Fitting a minibinder to a Bacillaceae prenyltransferase/squalene oxidase repeat protein

The chemical problem at this site is that greasy and charged groups sit side by side. The target, a prenyltransferase/squalene oxidase repeat-containing protein from Bacillaceae, presents tryptophan, methionine and valine on helices, next to loops rich in polar residues. A binder has to cover nonpolar surface without stranding the polar groups nearby.

Target sequence: MKRLDEQSFRKAKEYLFIHGRRLEQALFNYHFENGSEDDVLDALREFQNEDGGFGNRIEPDFQLDQSSPMATTLAFQIFKELNLSSDHPMVRDGMTYLLKTYHSEKGRWHALPPEVNNVPHAPWWHYDNEKERVMVEASWGNPNAEISGYLLRYKELVPEEVATNLKGRCLAHFKALDTLDMHETFCFLRLAGELSQIERDPIIEKVKEHIPELVNLKREQWANYGMQPVQLVKGVQSPFYEMMKESVEENLDYVIEKQHSDGSWHPNWEWGQYENDWPESKELWKGILTYEKLKLLKSHGRLETQTVKSQ

Starting minibinder: MSRILRELVDLFKEFAEKNGLSISELVEALKNPEERKKIIKAVSDNSDKLEYYIYKAFPDVLEVLKKMQ

Predicted starting complex, target first:
């Protein structure tokens, strides 16, 4: 059982503060160094547009300044992490954007606008003009189940029938799935966090039943694309921890082993297009992943440092 | 190698066989962004989910195919 030693932690921190975005630097300070939530929100505001939605390359796999429902979910993940109330102006503005872009006749959001095709982007974010969607929208729950969770969390800002109807649709959709998709499953697990235990438990049980096909459980698979145990299991309190304990603990050792000599963690994907633009997005991903791996290792007690703790 | 990666590699091998391409010819075609797009579209057979997985795993698929040359 490996732990990230103090020197390796300092290298990761130094990498983050030399190369990372203000957002990940503020998040690091918040979790590790007594930084304020206001500093996180100030950094996050750089990505918010006048329509209340989020864009401005917050998601590095598309270099779109225009707001999108997909990019906006990243901000709401942070709002939830900070436990912001519906009274916060950034939450209210973000919810206004989501309600404005909701397609009530279709019962969904579209993840990205067609203008994504006019900027550098990963091929899986390409907008198909004939199908009028990006390919990830073939899984209805991504991002619709996650956004439905935010509507439930901030329900005083949402027409009650909209939130109730979407919740019902989410539950029916998930129940009917024969196979589970990695990213759609993440969206349903984010929704599950906003549900009562009675509604949440069927989701958890179905994910458990599909773990052998959903998760790469063995070390030799973790260099490849796919769900790793630590992406599903966020800590020992996870409902999935006990059944995946051995794989999770080995995956944490693997994460520690994969730290680069400059202290960073790197994406295991690439675009294969926009060759002149991908390096900029890759550098953004290195900062994001470095922050995320440190937070992951902290949550599993795999850091040796004890000098400063986040709130 | 993961189950999904093996299945994706098999789809590309089947494409090469069906089109009379050696693995080396397939790899060279896949290095070209325009040829890659056409091949991925053909391999995915109009399945958005399969096309998504192929693009996400493409560096891995290409590496496996290169080792088969």
């Amino acid at each position: 059982m490996k732990r990230l030693d103090e020197q390796s932690f300092r290298k990761a921190k130094e990498y983050l503060f030399i190369h990372g975005r203000r957002l990940e630097q503020a998040l690091f300070n918040y979790h590790f160094e007594n930084g304020s939530e206001d500093d996180v929100l100030d950094a996050l505001r750089e990505f918010q547009n006048e329509d209340g939605g989020f864009g401005n390359r917050i998601e590095p796999d598309f270099q779109l300044d225009q707001s999108s429902p997909m990019a906006t979910t990243l901000a709401f993940q942070i709002f939830k992490e900070l436990n912001l109330s519906s009274d916060h102006p950034m939450v209210r503005d973000g919810m206004t954007y989501l309600l404005k872009t909701y397609h009530s006749e279709k019962g969904r959001w579209h993840a990205l606008p067609p203008e994504v095709n006019n900027v550098p982007h990963a091929p899986w974010w390409h907008y198909d003009n004939e199908k009028e969607r990006v390919m990830v929208e073939a899984s209805w729950g991504n991002p619709n189940a996650e956004i439905s969770g935010y509507l439930l969390r901030y329900k005083e800002l949402v027409p009650e029938e909209v939130a109730t109807n979407l919740k019902g649709r989410c539950l029916a959709h998930f129940k009917a799935l024969d196979t589970l998709d990695m990213h759609e499953t993440f969206c349903f697990l984010r929704l599950a966090g906003e549900l009562s235990q009675i509604e949440r438990d069927p989701i958890i049980e179905k994910v458990k039943e599909h773990i052998p096909e959903l998760v790469n459980l063995k070390r030799e698979q973790w260099a490849n694309y796919g769900m790793q145990p630590v992406q599903l299991v966020k800590g020992v309190q996870s409902p999935f921890y006990e059944m995946m304990k051995e794989s999770v603990e080995e995956n944490l050792d693997y994460v520690i082993e994969k730290q680069h000599s400059d202290g960073s963690w790197h994406p295991n994907w690439e675009w294969g297009q926009y060759e002149n633009d991908w390096p900029e997005s890759k550098e953004l991903w290195k900062g994001i992943l470095t922050y995320e791996k440190l937070k992951l290792l902290k949550s599993h007690g795999r850091l040796e440092t004890q000098t400063v703790k986040s709130q | 190698m993961s189950r999904i990666l093996r299945e994706l590699v098999d789809l590309f091998k089947e494409f090469a066989e069906k089109n009379g391409l050696s693995i080396s010819e397939l790899v060279e075609a896949l290095k070209n962004p325009e040829e890659r797009k056409k091949i991925i579209k053909a391999v995915s057979d109009n399945s958005d989910k399969l096309e998504y997985y192929i693009y996400k795993a493409f560096p891995d698929v290409l590496e496996v195919l290169k080792k088969m040359q």

All the complexes here are computer models, so structures and binding outcomes alike are predicted rather than measured. The binder has 69 residues, and every residue numbered above 100 is the target's. Each candidate is made from, and compared with, the parent sequence, meaning the best design so far.

Leu5→Gln + Pro59→His is likely a large setback for predicted binding. In the parent, Leu5 on helix 1 grazes target Asn224, and Pro59 on helix 4 rests against Glu270. The candidate cannot be placed reliably, so there are no new contacts to explain the loss.

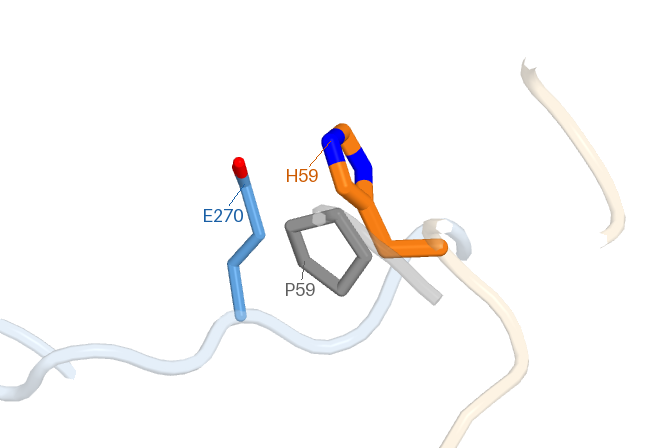
Pro59→His beside target Glu270, with the old side chain gray, the new one orange and the target blue. Each close-up shows one of several predicted models, with close polar atoms joined by dashes; the text counts only contacts that most of the models share.

The binder bearing Tyr52→Met + Lys56→Leu is predicted to stick to the target better than the parent. On helix 4, Met52 keeps the tyrosine's contact with target Met135 and Val136 but gives up Trp124 and the hydrogen bond to His183. Leu56 lies against Trp124 and Tyr225 as the lysine did, plausibly suiting those rings better because it brings no charge. Binder Tyr55 also gains Trp124, and Lys41 is no longer near the like charge of target Lys131. Both swaps carry forward.

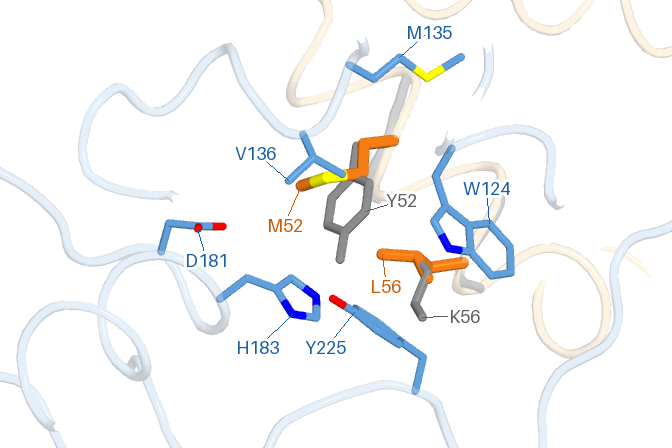
Tyr52→Met + Lys56→Leu among target Trp124, Met135, Val136, His183 and Tyr225.

A quick pass on Ala57→Asn + Asp60→Ser: it seems to hurt predicted binding. On helix 4, Ala57 sits against target Tyr225, while Asp60 meets Asn224 and hydrogen-bonds to the Tyr225 backbone. Their replacements only skim this loop, and binder Leu5 and Tyr53 lose their hold on it too, which may outweigh Met52 reaching Trp124.

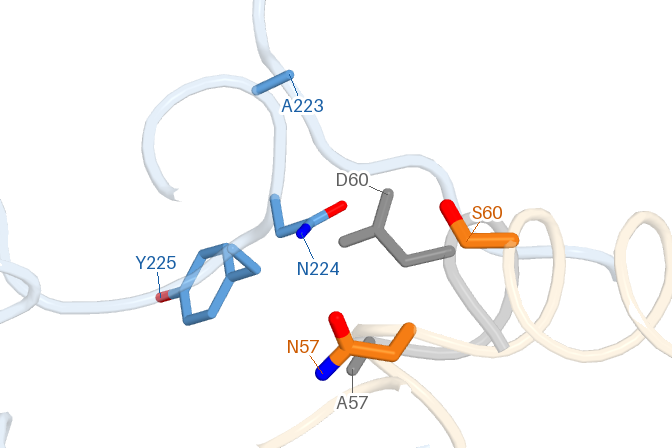
Ala57→Asn + Asp60→Ser near target Ala223, Asn224 and Tyr225.

It would seem that Leu5→Phe + Asp60→Ser leaves modelled affinity lower. Phe5 touches target Asn224 as leucine did, and Ser60 hydrogen-bonds to that residue. However, the bond to the Tyr225 backbone goes, along with Ala57's contact with Tyr225, a possible source of the loss.

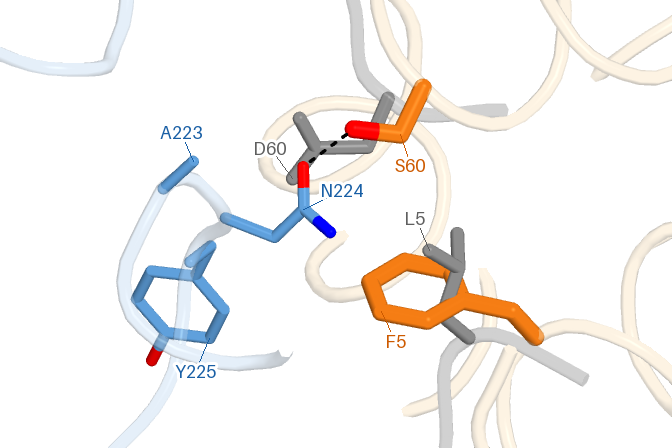
Leu5→Phe + Asp60→Ser beside target Ala223, Asn224 and Tyr225.

For the binder carrying Arg3→Val + Tyr53→Phe, predicted association is strongly disfavored relative to the parent. Val3 loses only a glancing contact with target Glu213. On helix 4, Phe53 still leans on Tyr225 but has no hydroxyl to donate a hydrogen bond to Asp181, and Tyr55 slips off Trp124. The missing hydroxyl is the likelier cause, though it is not tested alone.

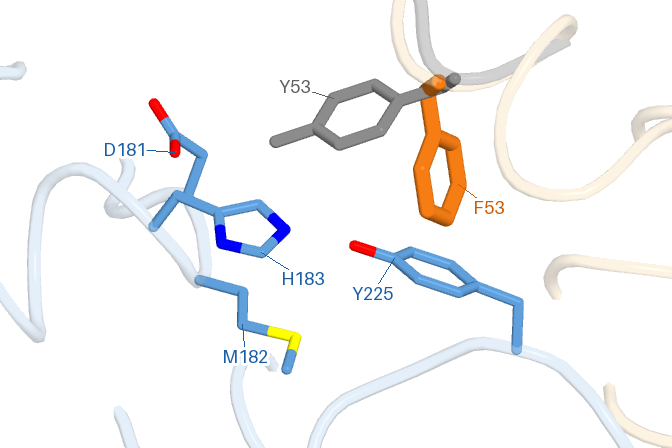
Tyr53→Phe with target Asp181, Met182, His183 and Tyr225.

Leu5→Phe + Pro59→Leu is expected to be a major setback. It alters the side chains lying against target Asn224 and Glu270, and no dependable binding arrangement emerges. Proline may matter for the shape of helix 4, but that is a guess.

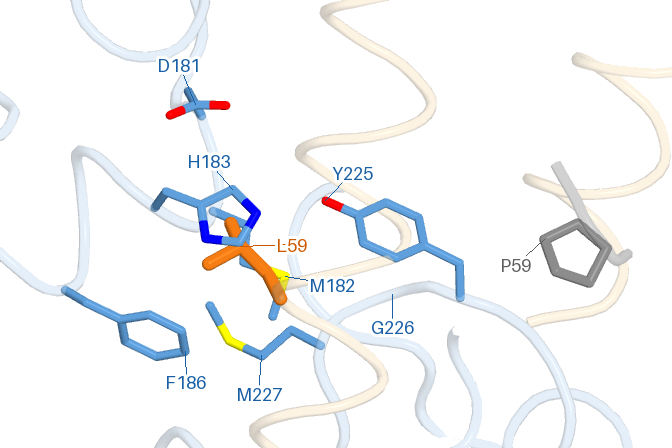
Pro59→Leu laid onto the parent's pose, with target residues including Asp181, His183 and Tyr225.

The binder bearing Asn46→Gly + Lys49→Leu is modelled as holding the target better than the parent. Loop position 46 still brushes target Lys131, and position 49 on helix 4 still only skims Ala138, Ser139 and Asp181. The gain may be indirect, since Tyr53 now nestles against Asp181 and hydrogen-bonds to the Met182 backbone. Both swaps join the parent sequence.

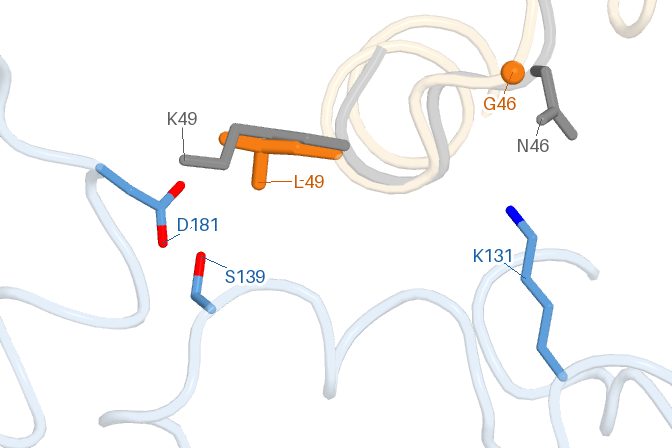
Asn46→Gly + Lys49→Leu near target Lys131, Ser139 and Asp181.

At a quick look, Glu7→Arg + Ala57→Asn seems to help predicted binding. Position 7 on helix 1 has no lasting target contact either way, and Asn57 trades alanine's snug fit on Tyr225 for a light touch on that loop. Binder Ser2 now meets Asn224 and bonds to it through its own backbone, while Leu49 settles on Ala138. Tyr53 and Asp60 lose their bonds to the target backbone, and Asp60 sits less closely on Asn224, so the contacts do not clearly explain the gain. Both swaps are kept, even though Asn57 earlier belonged to a losing pair.

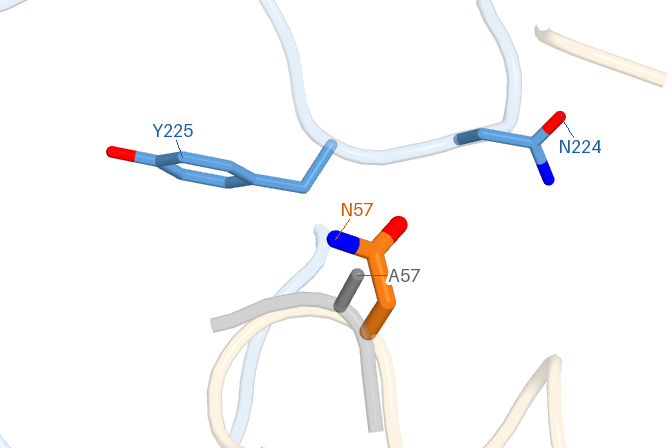
Ala57→Asn beside target Asn224 and Tyr225.

Glu51→Ile + Tyr53→Ser is likely a severe setback for computed binding. In the parent, Glu51 on helix 4 lies along target Met135, and Tyr53 bonds to Asp181. The candidate finds no trustworthy placement. Serine has a hydroxyl but is probably too short to put it where tyrosine does.

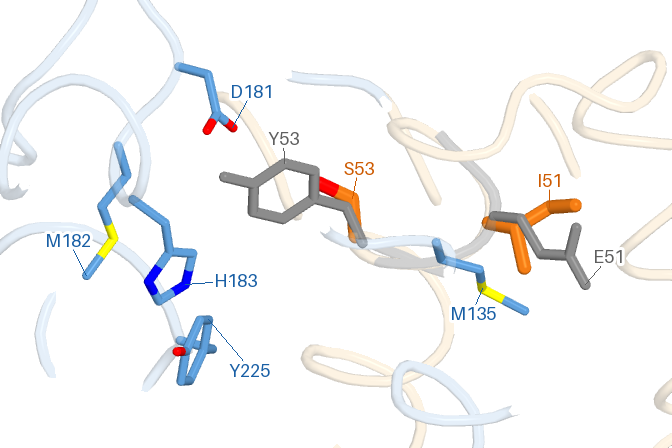
Glu51→Ile + Tyr53→Ser with target Met135, Asp181, Met182, His183 and Tyr225.

The binder bearing Leu5→Phe + Glu63→Arg is predicted to stick less well than the parent. Position 63 on helix 4 stays off the target. Phe5 presses on target Asn224, which leucine only grazed, and Ser2 loses its grip there. New contacts from Leu49 to Asp181 and from Asn57 to the Tyr225 backbone apparently do not compensate.

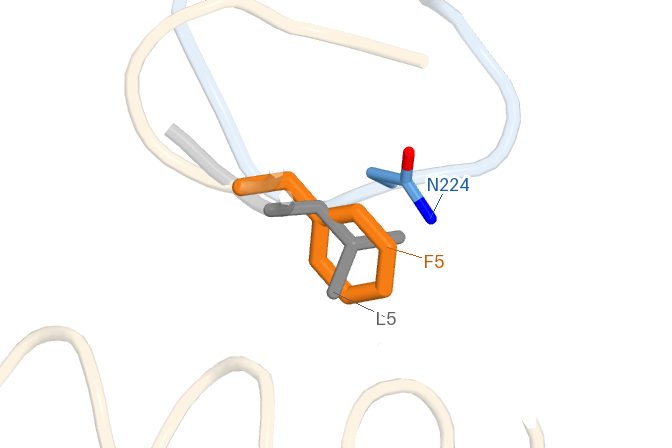
Leu5→Phe next to target Asn224.

A quick read of Glu51→Lys + Asp60→Ser: it seems to weaken modelled binding. Lys51 keeps the contact with target Met135, and Ser60 keeps the hydrogen bond to Asn224, so the contacts leave this unexplained. Losing negative charge could matter on a face bearing Lys131 and Arg133.

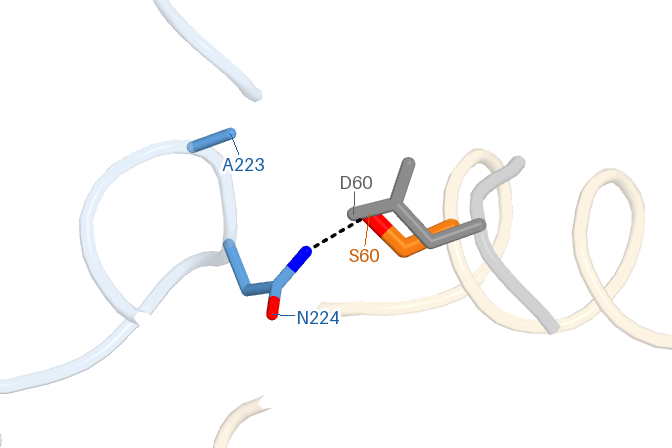
Asp60→Ser beside target Ala223 and Asn224.

It would seem that Leu5→Phe + Ala16→Gly leaves predicted affinity much lower. Phe5 again takes over target Asn224 from Ser2, while Asn57 closes on Tyr225 and bonds to its backbone. Position 16 has no steady contact before or after, but flexible glycine may destabilize helix 1.

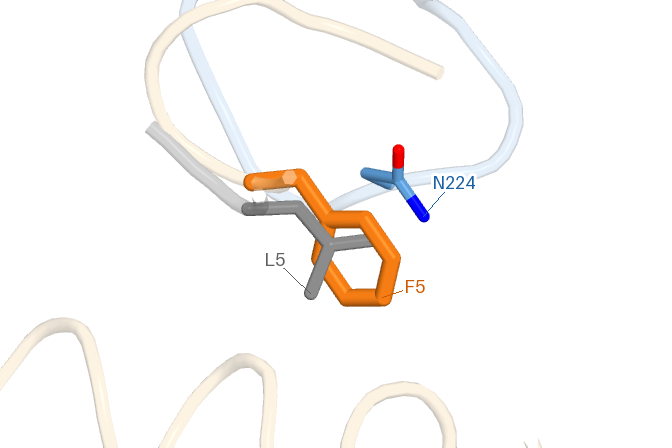
Leu5→Phe with target Asn224.

For the binder carrying Leu5→Phe + Lys18→Glu, computed association is disfavored relative to the parent. Position 18 on helix 1 remains outside the interface. Tyr53 and Asn57 gain contact with target Tyr225, and Leu56 with Trp269, yet Ser2 again lets go of Asn224 as Phe5 moves in. Added contacts need not mean a better design.

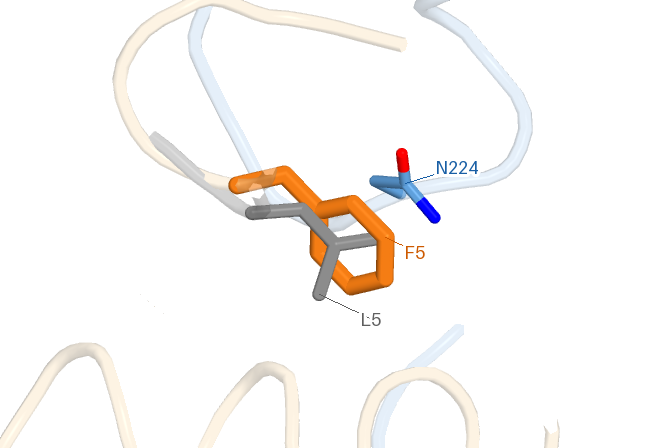
Leu5→Phe alongside target Asn224.

Glu51→Lys + Glu63→Arg is likely a setback for predicted binding. Lys51 still lies on target Met135 and Arg63 stays clear, but Leu49 comes away from Ala138 and Met52 from Trp124. The charge reversals may shift how helix 4 is seated.

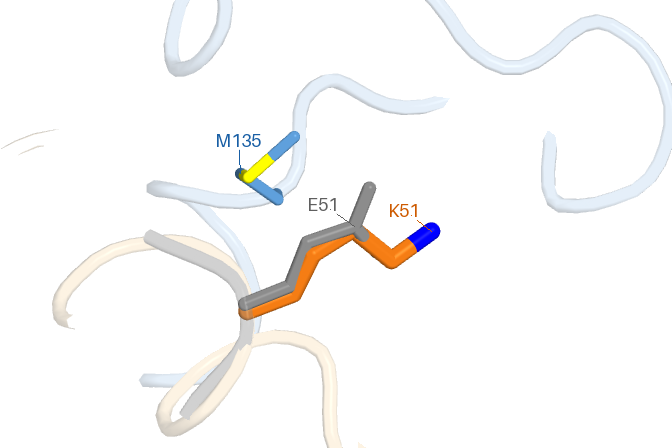
Glu51→Lys beside target Met135.

The binder bearing Arg3→Lys + Asp48→Gln is expected to stick far worse than the parent. Arg3 hydrogen-bonds to the backbone of target Pro212, while Asp48 on helix 4 touches Met135 and forms salt bridges with Lys131 and Arg133. Neutral glutamine cannot replace that charge pairing, which may be why no convincing complex forms.

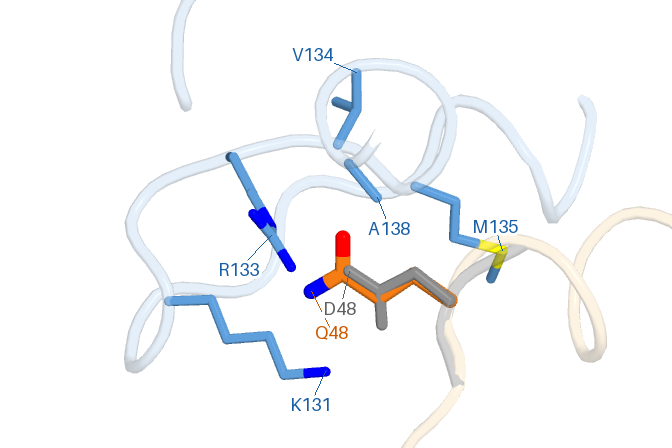
Asp48→Gln laid onto the parent's pose, near target Lys131, Arg133 and Met135.

On a quick pass, Arg36→Gln + Tyr55→Ile seems to hurt predicted binding badly. Arg36 on helix 3 bonds to the backbone of target Gly272, and Tyr55 spreads over Pro123, Trp124 and Met135. The candidate's placement is uncertain, but glutamine has less reach, and isoleucine probably cannot cover what the ring does.

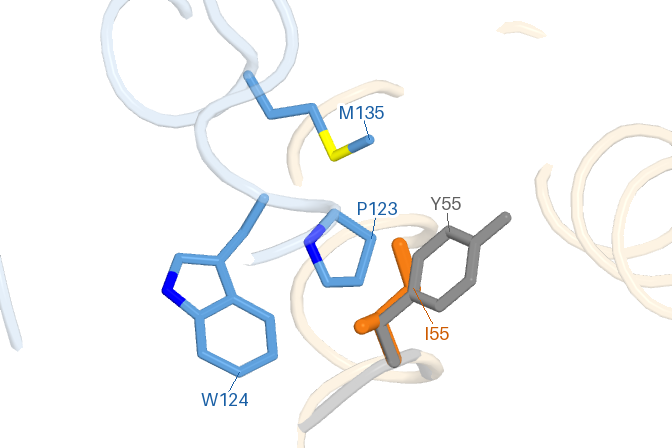
Tyr55→Ile laid onto the parent's pose, with target Pro123, Trp124 and Met135.

It would seem that Lys37→Tyr + Asp48→Lys leaves computed affinity far lower. Lys37 on helix 3 only brushes target Gln273, whereas the swap at 48 would put a positive charge beside Lys131 and Arg133. With no reliable complex to inspect, repulsion is a reasonable inference.

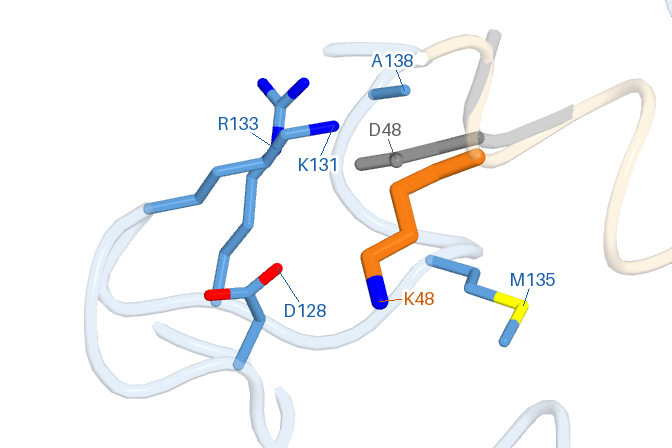
Asp48→Lys laid onto the parent's pose, near target Asp128, Lys131, Arg133 and Met135.

The best design overall carries Glu7→Arg + Asn46→Gly + Lys49→Leu + Tyr52→Met + Lys56→Leu + Ala57→Asn. It is predicted to bind far better than the start, with a confidently modelled interface.

Final sequence: MSRILRRLVDLFKEFAEKNGLSISELVEALKNPEERKKIIKAVSDGSDLLEMYIYLNFPDVLEVLKKMQ

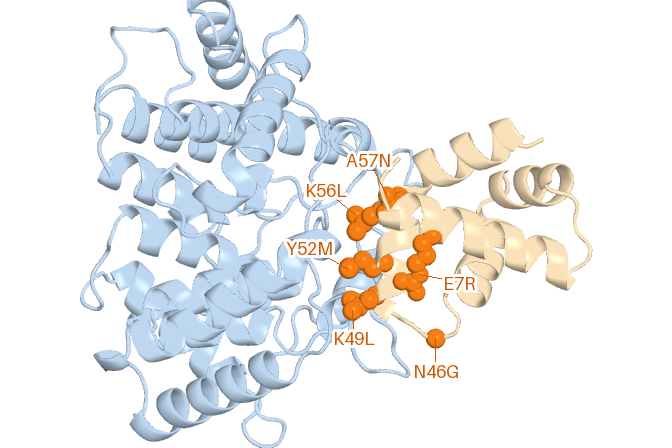
The final complex, with the target pale blue, the binder pale orange and side chains that differ from the start as orange spheres.

The predictions favor an interface carried by binder helix 4, with nonpolar Met52 and Leu56 and aromatic Tyr55 around target Trp124, Met135 and Tyr225, and Leu49 on Ala138. Beside that patch they favor an acid at 48 for Lys131 and Arg133, and a tyrosine at 53 for Asp181. At the rim they favor keeping Glu51, Pro59 and the hydrogen bonds from Ser2, Arg3, Arg36 and Asp60.

Because the swaps come in pairs, blame for any one is tentative. Still, the predictions argue against neutralizing or reversing the charge at 48, removing the hydroxyl at 53 or the ring at 55, and replacing Pro59. They also consistently disfavor candidates with phenylalanine at 5, lysine at 51 or serine at 60.